Target, the transcription inhibitor protein Gfh1 from Peptostreptococcaceae incertae sedis (possibly one domain of it): MISRDINNIDPEALIISILEEHMRNRIVTGCNVLLHDYKYDEQISYHIVDSHKADILENKISEVSPLGKALIGRKCGDEIEIDAPDGKEKYKILSWSR

Starting minibinder, 69 residues: NNNEEEERRRIIALQRLQAILKLIKVGFEVEEEVKEKGLSGEERERHVKRRFKKAMDRIYLGLFPPVFQ

Predicted starting complex, target first:
């Protein structure tokens, strides 16, 4: 980028570029995610899938489930809290891949 | 769209069966864990409750709501 062009930068184009970079580096449906489960003090891996493909025996969780929704849009190092029937459950995102 | 509704019902039934099978699997695992650790009485009851509660939490967090929402 040429620094003289900073004064002529299209604000809309800059905002779109920032949003695209944000979206590119975040968890989406189809990702495999490794989590630390603070309630049970263990690590667990999930595959986020379309709701019709959910399969708890294979650790395939629905994108619209409480955990699936909470993971979409997050990145490594994020901690999330989810409301469960017994109270809040907390996870840390350790890694993920597409 | 009767075919879409029938397929939705089939998927929900399958997911309910998967949840039941997970709980049955956990039951067998817990029996082995109790034997291996020599648990009895209150210790056994606490272990059983913890293991089934963990299974129920994971079913809820990963499957609920079924198919729609």
């Amino acid at each position: 980028m040429i620094s003289r062009d900073i004064n002529n930068i299209d604000p809309e184009a800059l905002i779109i570029s920032i949003l695209e970079e944000h979206m590119r580096n975040r968890i989406v449906t189809g990702c495999n995610v490794l989590l630390h489960d603070y309630k049970y003090d263990e690590q667990i891996s999930y595959h986020i899938v379309d709701s019709h493909k959910a399969d708890i025996l294979e650790n395939k969780i629905s994108e619209v489930s409480p955990l699936g929704k909470a993971l979409i849009g997050r990145k490594c190092g994020d901690e999330i809290e989810i409301d469960a029937p017994d109270g809040k459950e907390k996870y840390k995102i350790l890694s993920w891949s597409r | 769209n009767n075919n879409e509704e029938e397929e939705r019902r089939r998927i929900i039934a399958l997911q309910r069966l998967q949840a039941i099978l997970k709980l049955i699997k956990v039951g067998f695992e817990v029996e082995e864990e109790v034997k291996e650790k020599g648990l009895s009485g209150e210790e056994r009851e606490r272990h059983v409750k913890r293991r089934f509660k963990k299974a129920m939490d994971r079913i809820y967090l990963g499957l609920f709501p079924p198919v729609f929402q």

The binder presents two helices and a loop to the site. Its first helix lies along target Ser51 to Leu57, while its second meets the acidic Asp37, Glu42, Asp86 and Glu89 and the hydrophobic Ile82 and Tyr91. All structures and binding effects here, however plausible, are computed rather than measured. Residues are the binder's unless marked as the target's.

## Mutant 1

Arg58 forms salt bridges with target Asp37 and Glu42. Leu61 rests against target Ile82 and Tyr91. Do R58I and L61S disrupt association?

Prediction: Yes, severely. No reliable pose emerges. Losing a charge and a hydrophobic anchor together could explain this, though their shares are unknown.

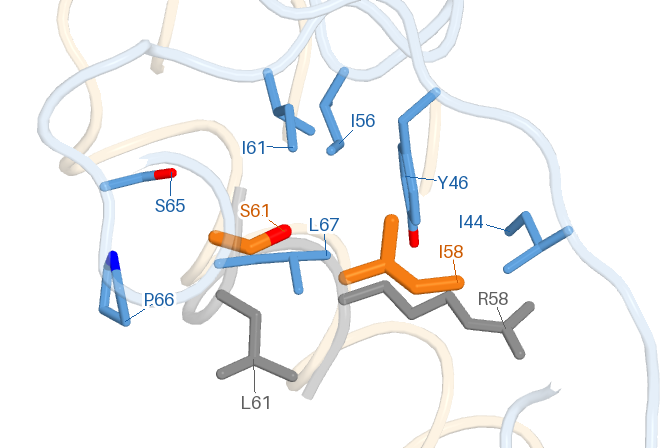
R58I and L61S laid onto the earlier pose near target Ile44, Pro66 and Leu67, with old side chains gray, new ones orange and target residues blue. In every panel, a dashed line is a polar contact in that particular model; the text follows the consensus of the predictions, so the two can differ.

## Mutant 2

Lys22 touches target Ile56, and Arg50 touches target Tyr40. With K22I and R50Y, is the complex more or less stable?

Prediction: Less stable. Both contacts survive and Ile22 also reaches target Leu57, but Leu21 leaves that residue and Gln15 loses its hydrogen bond. The first helix may sit less well.

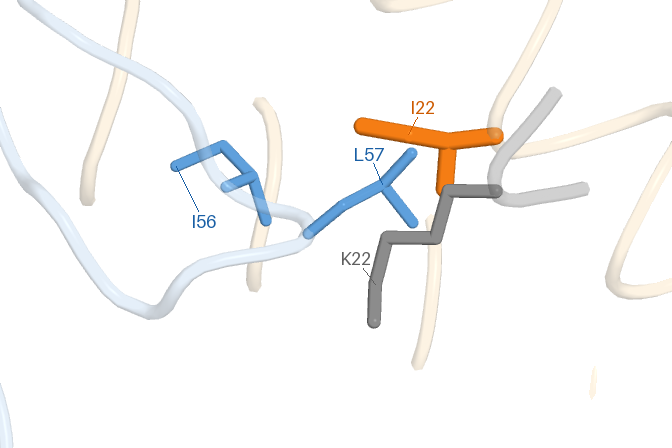
K22I beside target Ile56 and Leu57.

## Mutant 3

Gln15 hydrogen-bonds to the backbone of target Ser51. Lys54 contacts target Tyr40 and pairs with target Glu42. Is the target bound less tightly after Q15V and K54I?

Prediction: Yes, much less tightly. The binder's placement becomes uncertain, perhaps because neither new side chain can make polar contacts.

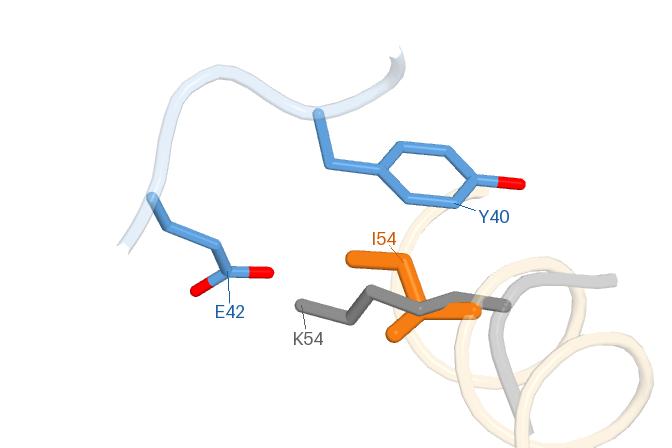
K54I near target Tyr40 and Glu42.

## Mutant 4

Leu63, in the loop, leans on target Ile56. Would I regret ordering L63M?

Prediction: Not really; binding is about unchanged. Methionine keeps the contact, and Phe64 adds target Val64 and Ser65. Either hydrophobic side chain seems adequate, and the starting design remains the running best.

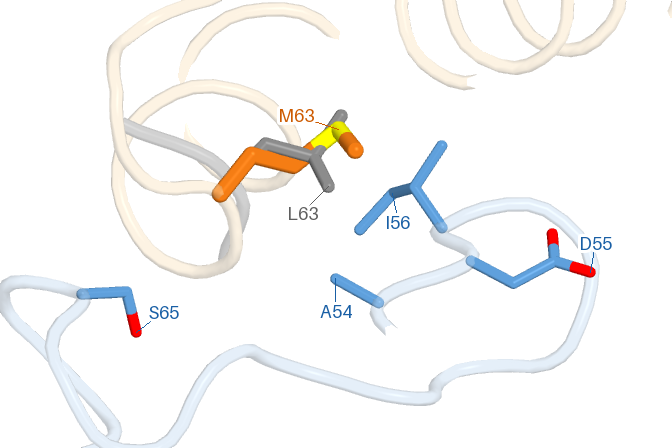
L63M near target Ile56 and Ser65.

## Mutant 5

Lys22 meets target Ile56, while Arg58 bridges target Asp37 and Glu42. Would K22R and R58Y compromise the binder's hold?

Prediction: Yes, badly. The model finds no dependable arrangement. Position 22 keeps its charge, so the loss of charge at 58 is the likelier culprit.

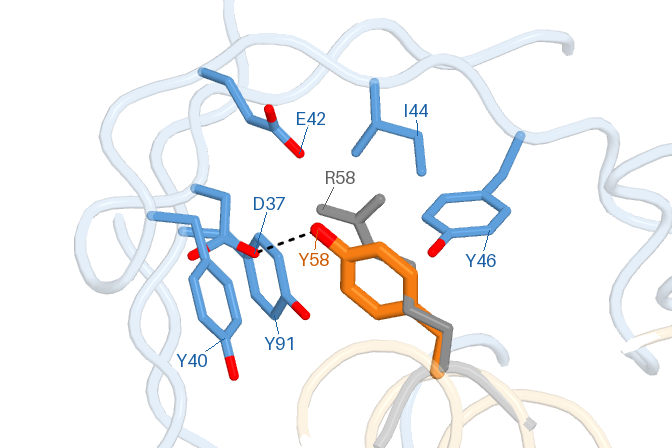
R58Y among target Asp37, Glu42 and Ile44.

## Mutant 6

Arg50 lies against target Tyr40, and Pro65 against target Val64. Should I worry about R50E and P65V?

Prediction: Yes, binding worsens, and the pose is uncertain. Glutamate brings negative charge toward an acidic surface, and valine may loosen the loop; either could contribute.

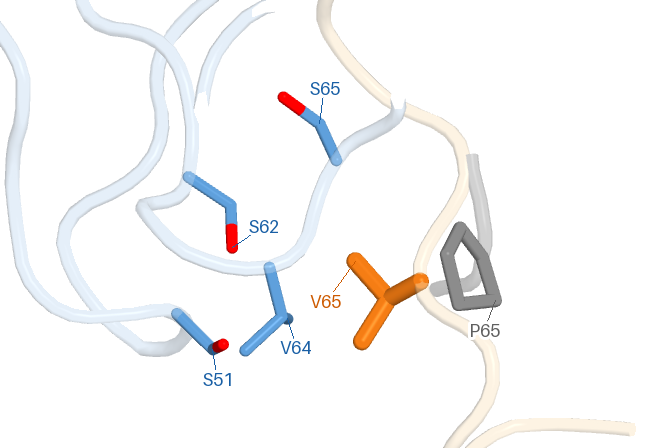
P65V near target Ser62, Val64 and Ser65.

## Mutant 7

Gln15 bonds to target Ser51's backbone, and Gln18 touches target Asp55 and Leu57. Do Q15K and Q18Y disrupt association?

Prediction: Yes, greatly. No convincing complex forms. The longer lysine and bulkier tyrosine may fit poorly against this stretch of the target.

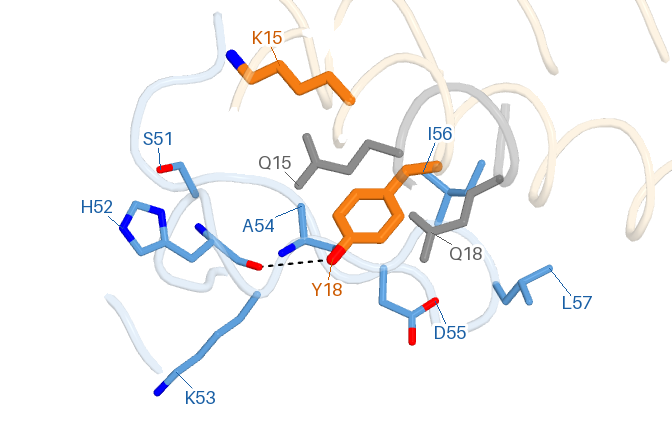
Q15K and Q18Y along target Ser51 to Leu57.

## Mutant 8

Lys54 forms a salt bridge with target Glu42, lies against target Tyr40 and hydrogen-bonds to it through the binder's backbone. Does K54T make the complex more or less stable?

Prediction: Less stable. Threonine still touches the tyrosine but loses both polar interactions. It is short and neutral, so the missing salt bridge probably matters.

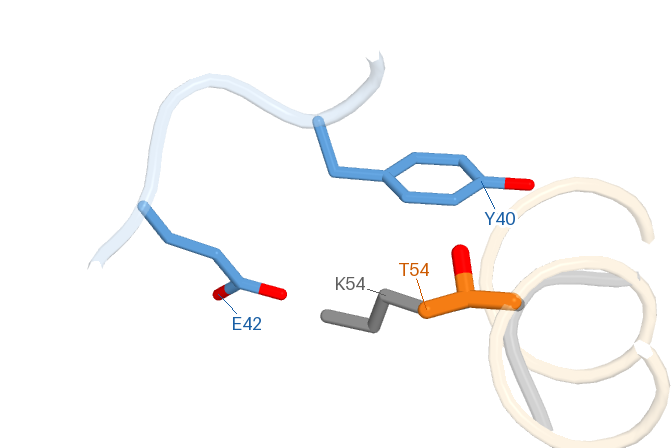
K54T beside target Tyr40 and Glu42.

## Mutant 9

Asp57 pairs with target Lys39 and hydrogen-bonds to target Tyr40, close to target Asp86 and Glu89. Phe64 rests on target Pro66. Is the target bound less tightly after D57N and F64M?

Prediction: No, more tightly. Asn57 hydrogen-bonds to target Glu89 and the backbone of target Asp86, while Met64 only grazes the target. Relief of charge repulsion plausibly outweighs the lost salt bridges at 57 and 53, although neither mutation is tested alone. Both enter the running best.

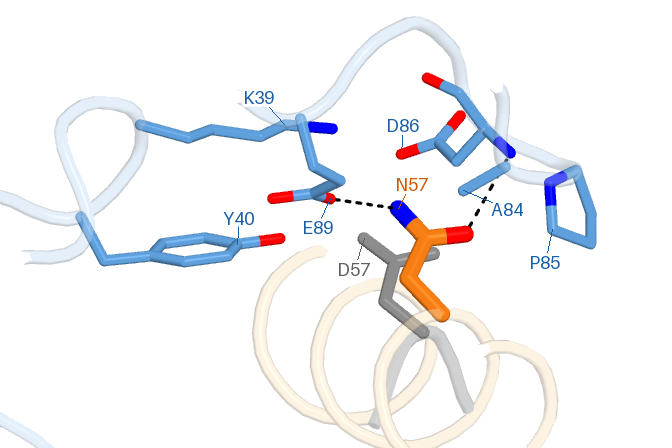
D57N among target Lys39, Asp86 and Glu89.

## Mutant 10

Leu61 now nestles against target Ile82, Ala84, Glu89 and Tyr91, and its backbone bonds to target Ser65 and Leu67. Would I regret ordering L61P?

Prediction: Probably; binding gets much worse. No trustworthy pose remains. Proline likely distorts the helix end and cannot fill leucine's space.

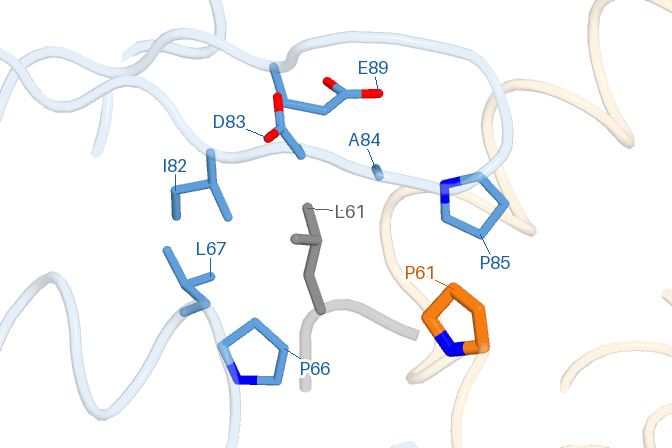
L61P laid onto the earlier pose near target Leu67, Ile82 and Ala84.

## Mutant 11

Val30 and Glu32, in the first helix, make no lasting target contact. Would V30A and E32R compromise the hold?

Prediction: Unlikely; the hold tightens, and both join the running best. Neither new residue engages the target, though Ile59 now meets target Ile56 and Met64 meets target Ser51. Any effect is presumably indirect.

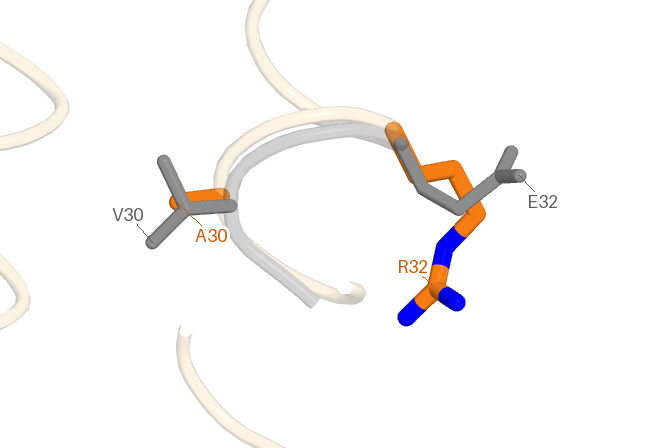
V30A and E32R, with no target residue close enough to draw.

## Mutant 12

Gln15 now bonds to the backbones of target Ser51 and Ala54. Gly62 makes a backbone hydrogen bond with target Ser62. Should I worry about Q15A and G62A?

Prediction: Yes, binding weakens. All these hydrogen bonds disappear. Alanine cannot replace glutamine's amide, and its methyl group may crowd the close approach at 62.

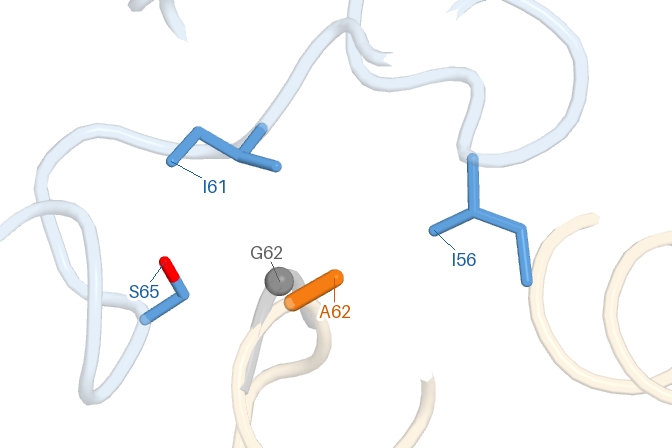
G62A near target Ile56, Ile61 and Ser65.

## Mutant 13

Asn57 bonds to target Asp86 and Glu89, and Arg58 to target Asp37 and Glu42. Do N57V and R58Y disrupt association?

Prediction: Yes, association suffers. Val57 merely touches target Glu89. Tyr58 hydrogen-bonds to target Asp37 and keeps the contact with target Ile44, apparently an incomplete substitute for two salt bridges.

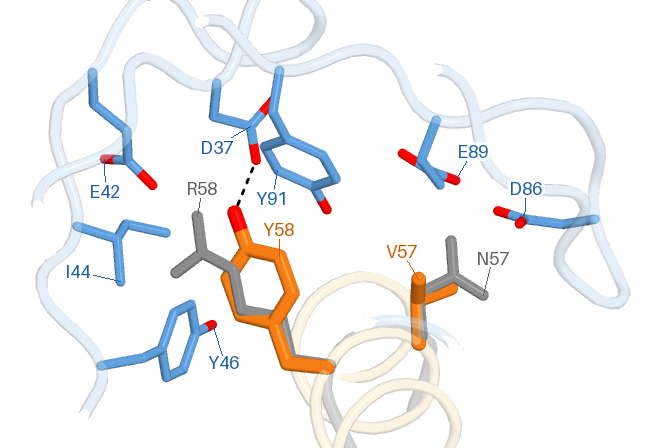
N57V and R58Y near target Asp37, Glu42, Asp86 and Glu89.

## Mutant 14

Ile11 sits against target His52, and Ala19 just brushes target Ile56. With I11H and A19W, is the complex more or less stable?

Prediction: Far less stable. The binder has no well-defined placement. Tryptophan may be too large here, or histidine may pack less well than isoleucine.

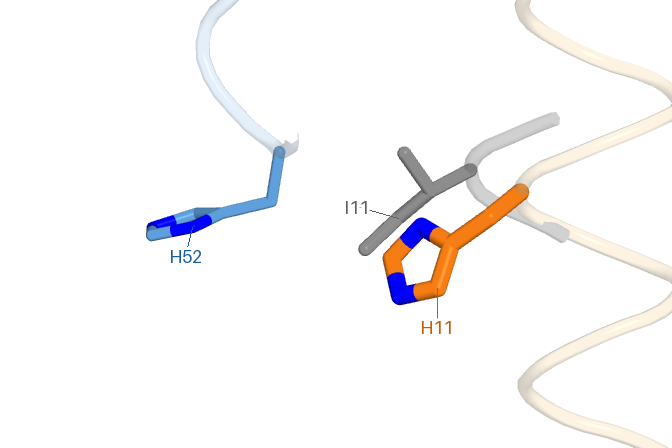
I11H beside target His52.

## Mutant 15

Arg58 still pairs with target Asp37 and Glu42 and lies against target Ile44. Is the target bound less tightly after R58I alone?

Prediction: Yes, far less tightly. Isoleucine loses all three partners and touches target Ile56 instead. This single mutation suggests that the acidic patch needs a long, positive side chain.

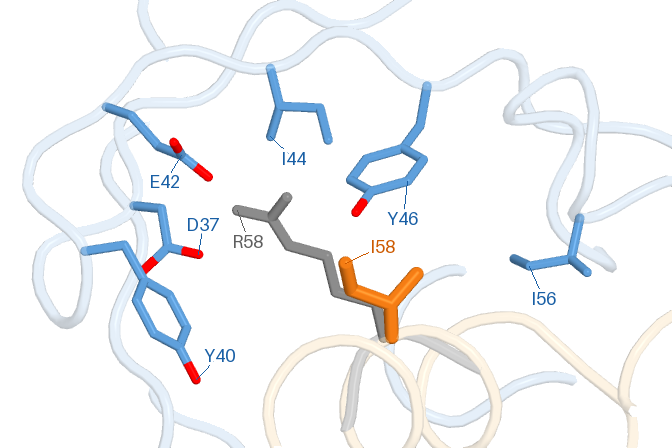
R58I with target Asp37, Glu42, Ile44 and Ile56.

## Mutant 16

Gln15 bonds to target Ser51 and Ala54, and Ile59 contacts target Ile56. Would I regret ordering Q15M and I59V?

Prediction: Probably; binding gets much worse. Met15 touches target Ser51 without hydrogen bonding, Val59 scarcely reaches its partner, and Ile11 leaves target His52. Polar and hydrophobic losses may add up.

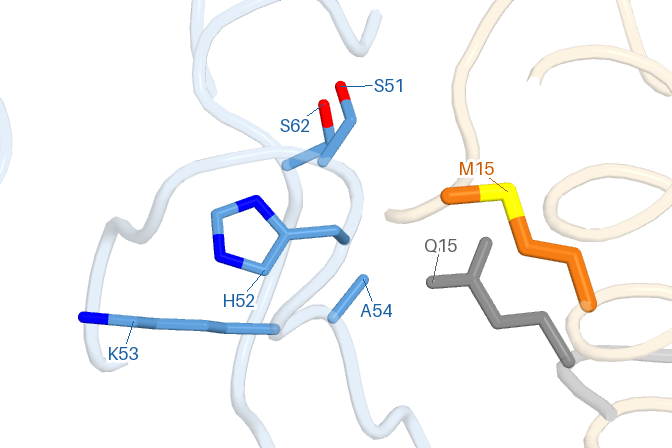
Q15M near target Ser51, His52 and Ala54.

## Mutant 17

Ala19 and Lys22 both face target Ile56, the alanine only lightly. Would A19P and K22L compromise the hold?

Prediction: Yes, severely. Leu22 adds target Leu57, but Arg58 loses target Asp37 and Ile44. A proline within the first helix may bend it and disturb the wider interface.

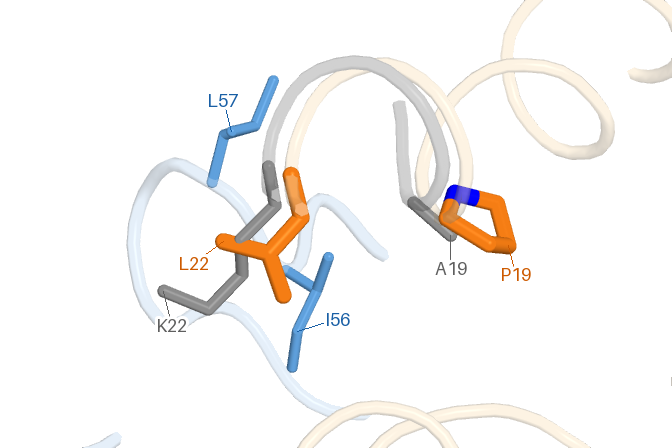
A19P and K22L near target Ile56 and Leu57.

## Mutant 18

The binder's Pro66, in the loop, has no persistent target contact. Should I worry about P66E?

Prediction: No, it greatly enhances binding and joins the running best. Glu66 makes no steady contact either. Along the first helix, Gln18 gains a hydrogen bond to target Ala54's backbone as Gln15 loses one, and packing shifts. These exchanges do not explain so large a gain.

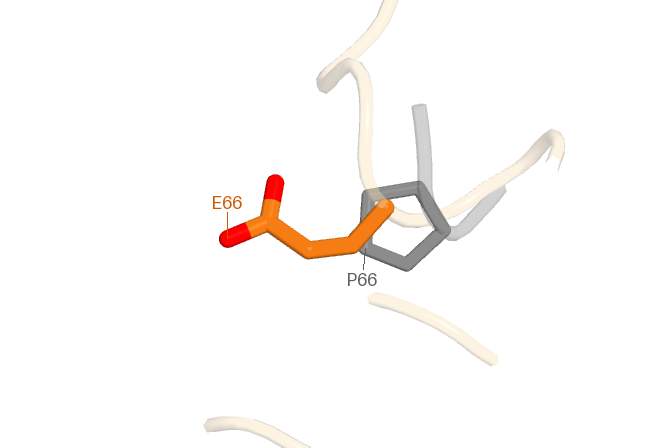
P66E, with no target residue close enough to draw.

## What does this target want from a binder?

The overall best carries V30A, E32R, D57N, F64M and P66E. It has a confidently modelled interface and is predicted to bind far better than the start.

Final sequence: NNNEEEERRRIIALQRLQAILKLIKVGFEAEREVKEKGLSGEERERHVKRRFKKAMNRIYLGLMPEVFQ

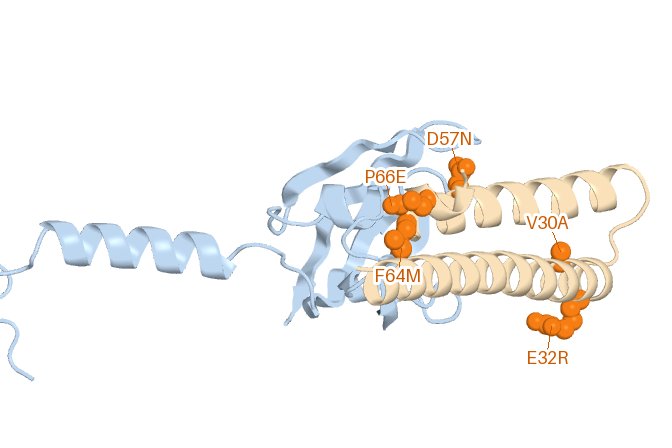
The final complex, with the target pale blue, the binder pale orange and the side chains that differ from the start as orange spheres.

The predictions favor positive charge facing the target's acidic patch: Arg58 for target Asp37 and Glu42, and Lys54 for target Glu42. They also favor leucine at 61, packed against target Ile82 and Tyr91, with its backbone bonded to the target. Single mutations support all three.

Paired mutations more tentatively favor a neutral amide at 57 beside target Asp86 and Glu89, glutamine at 15 for the target's backbone, glycine at 62 and isoleucine at 11. Position 63 accepts leucine or methionine. Positions without direct contact matter too, notably 66, where glutamate is favored over proline.

The predictions argue against removing the charge at 54 or 58, placing proline at 61 and, less certainly, putting proline or bulky aromatics into the first helix's binding face. Extra hydrophobic contact at 22 brings no predicted gain in the combinations tried.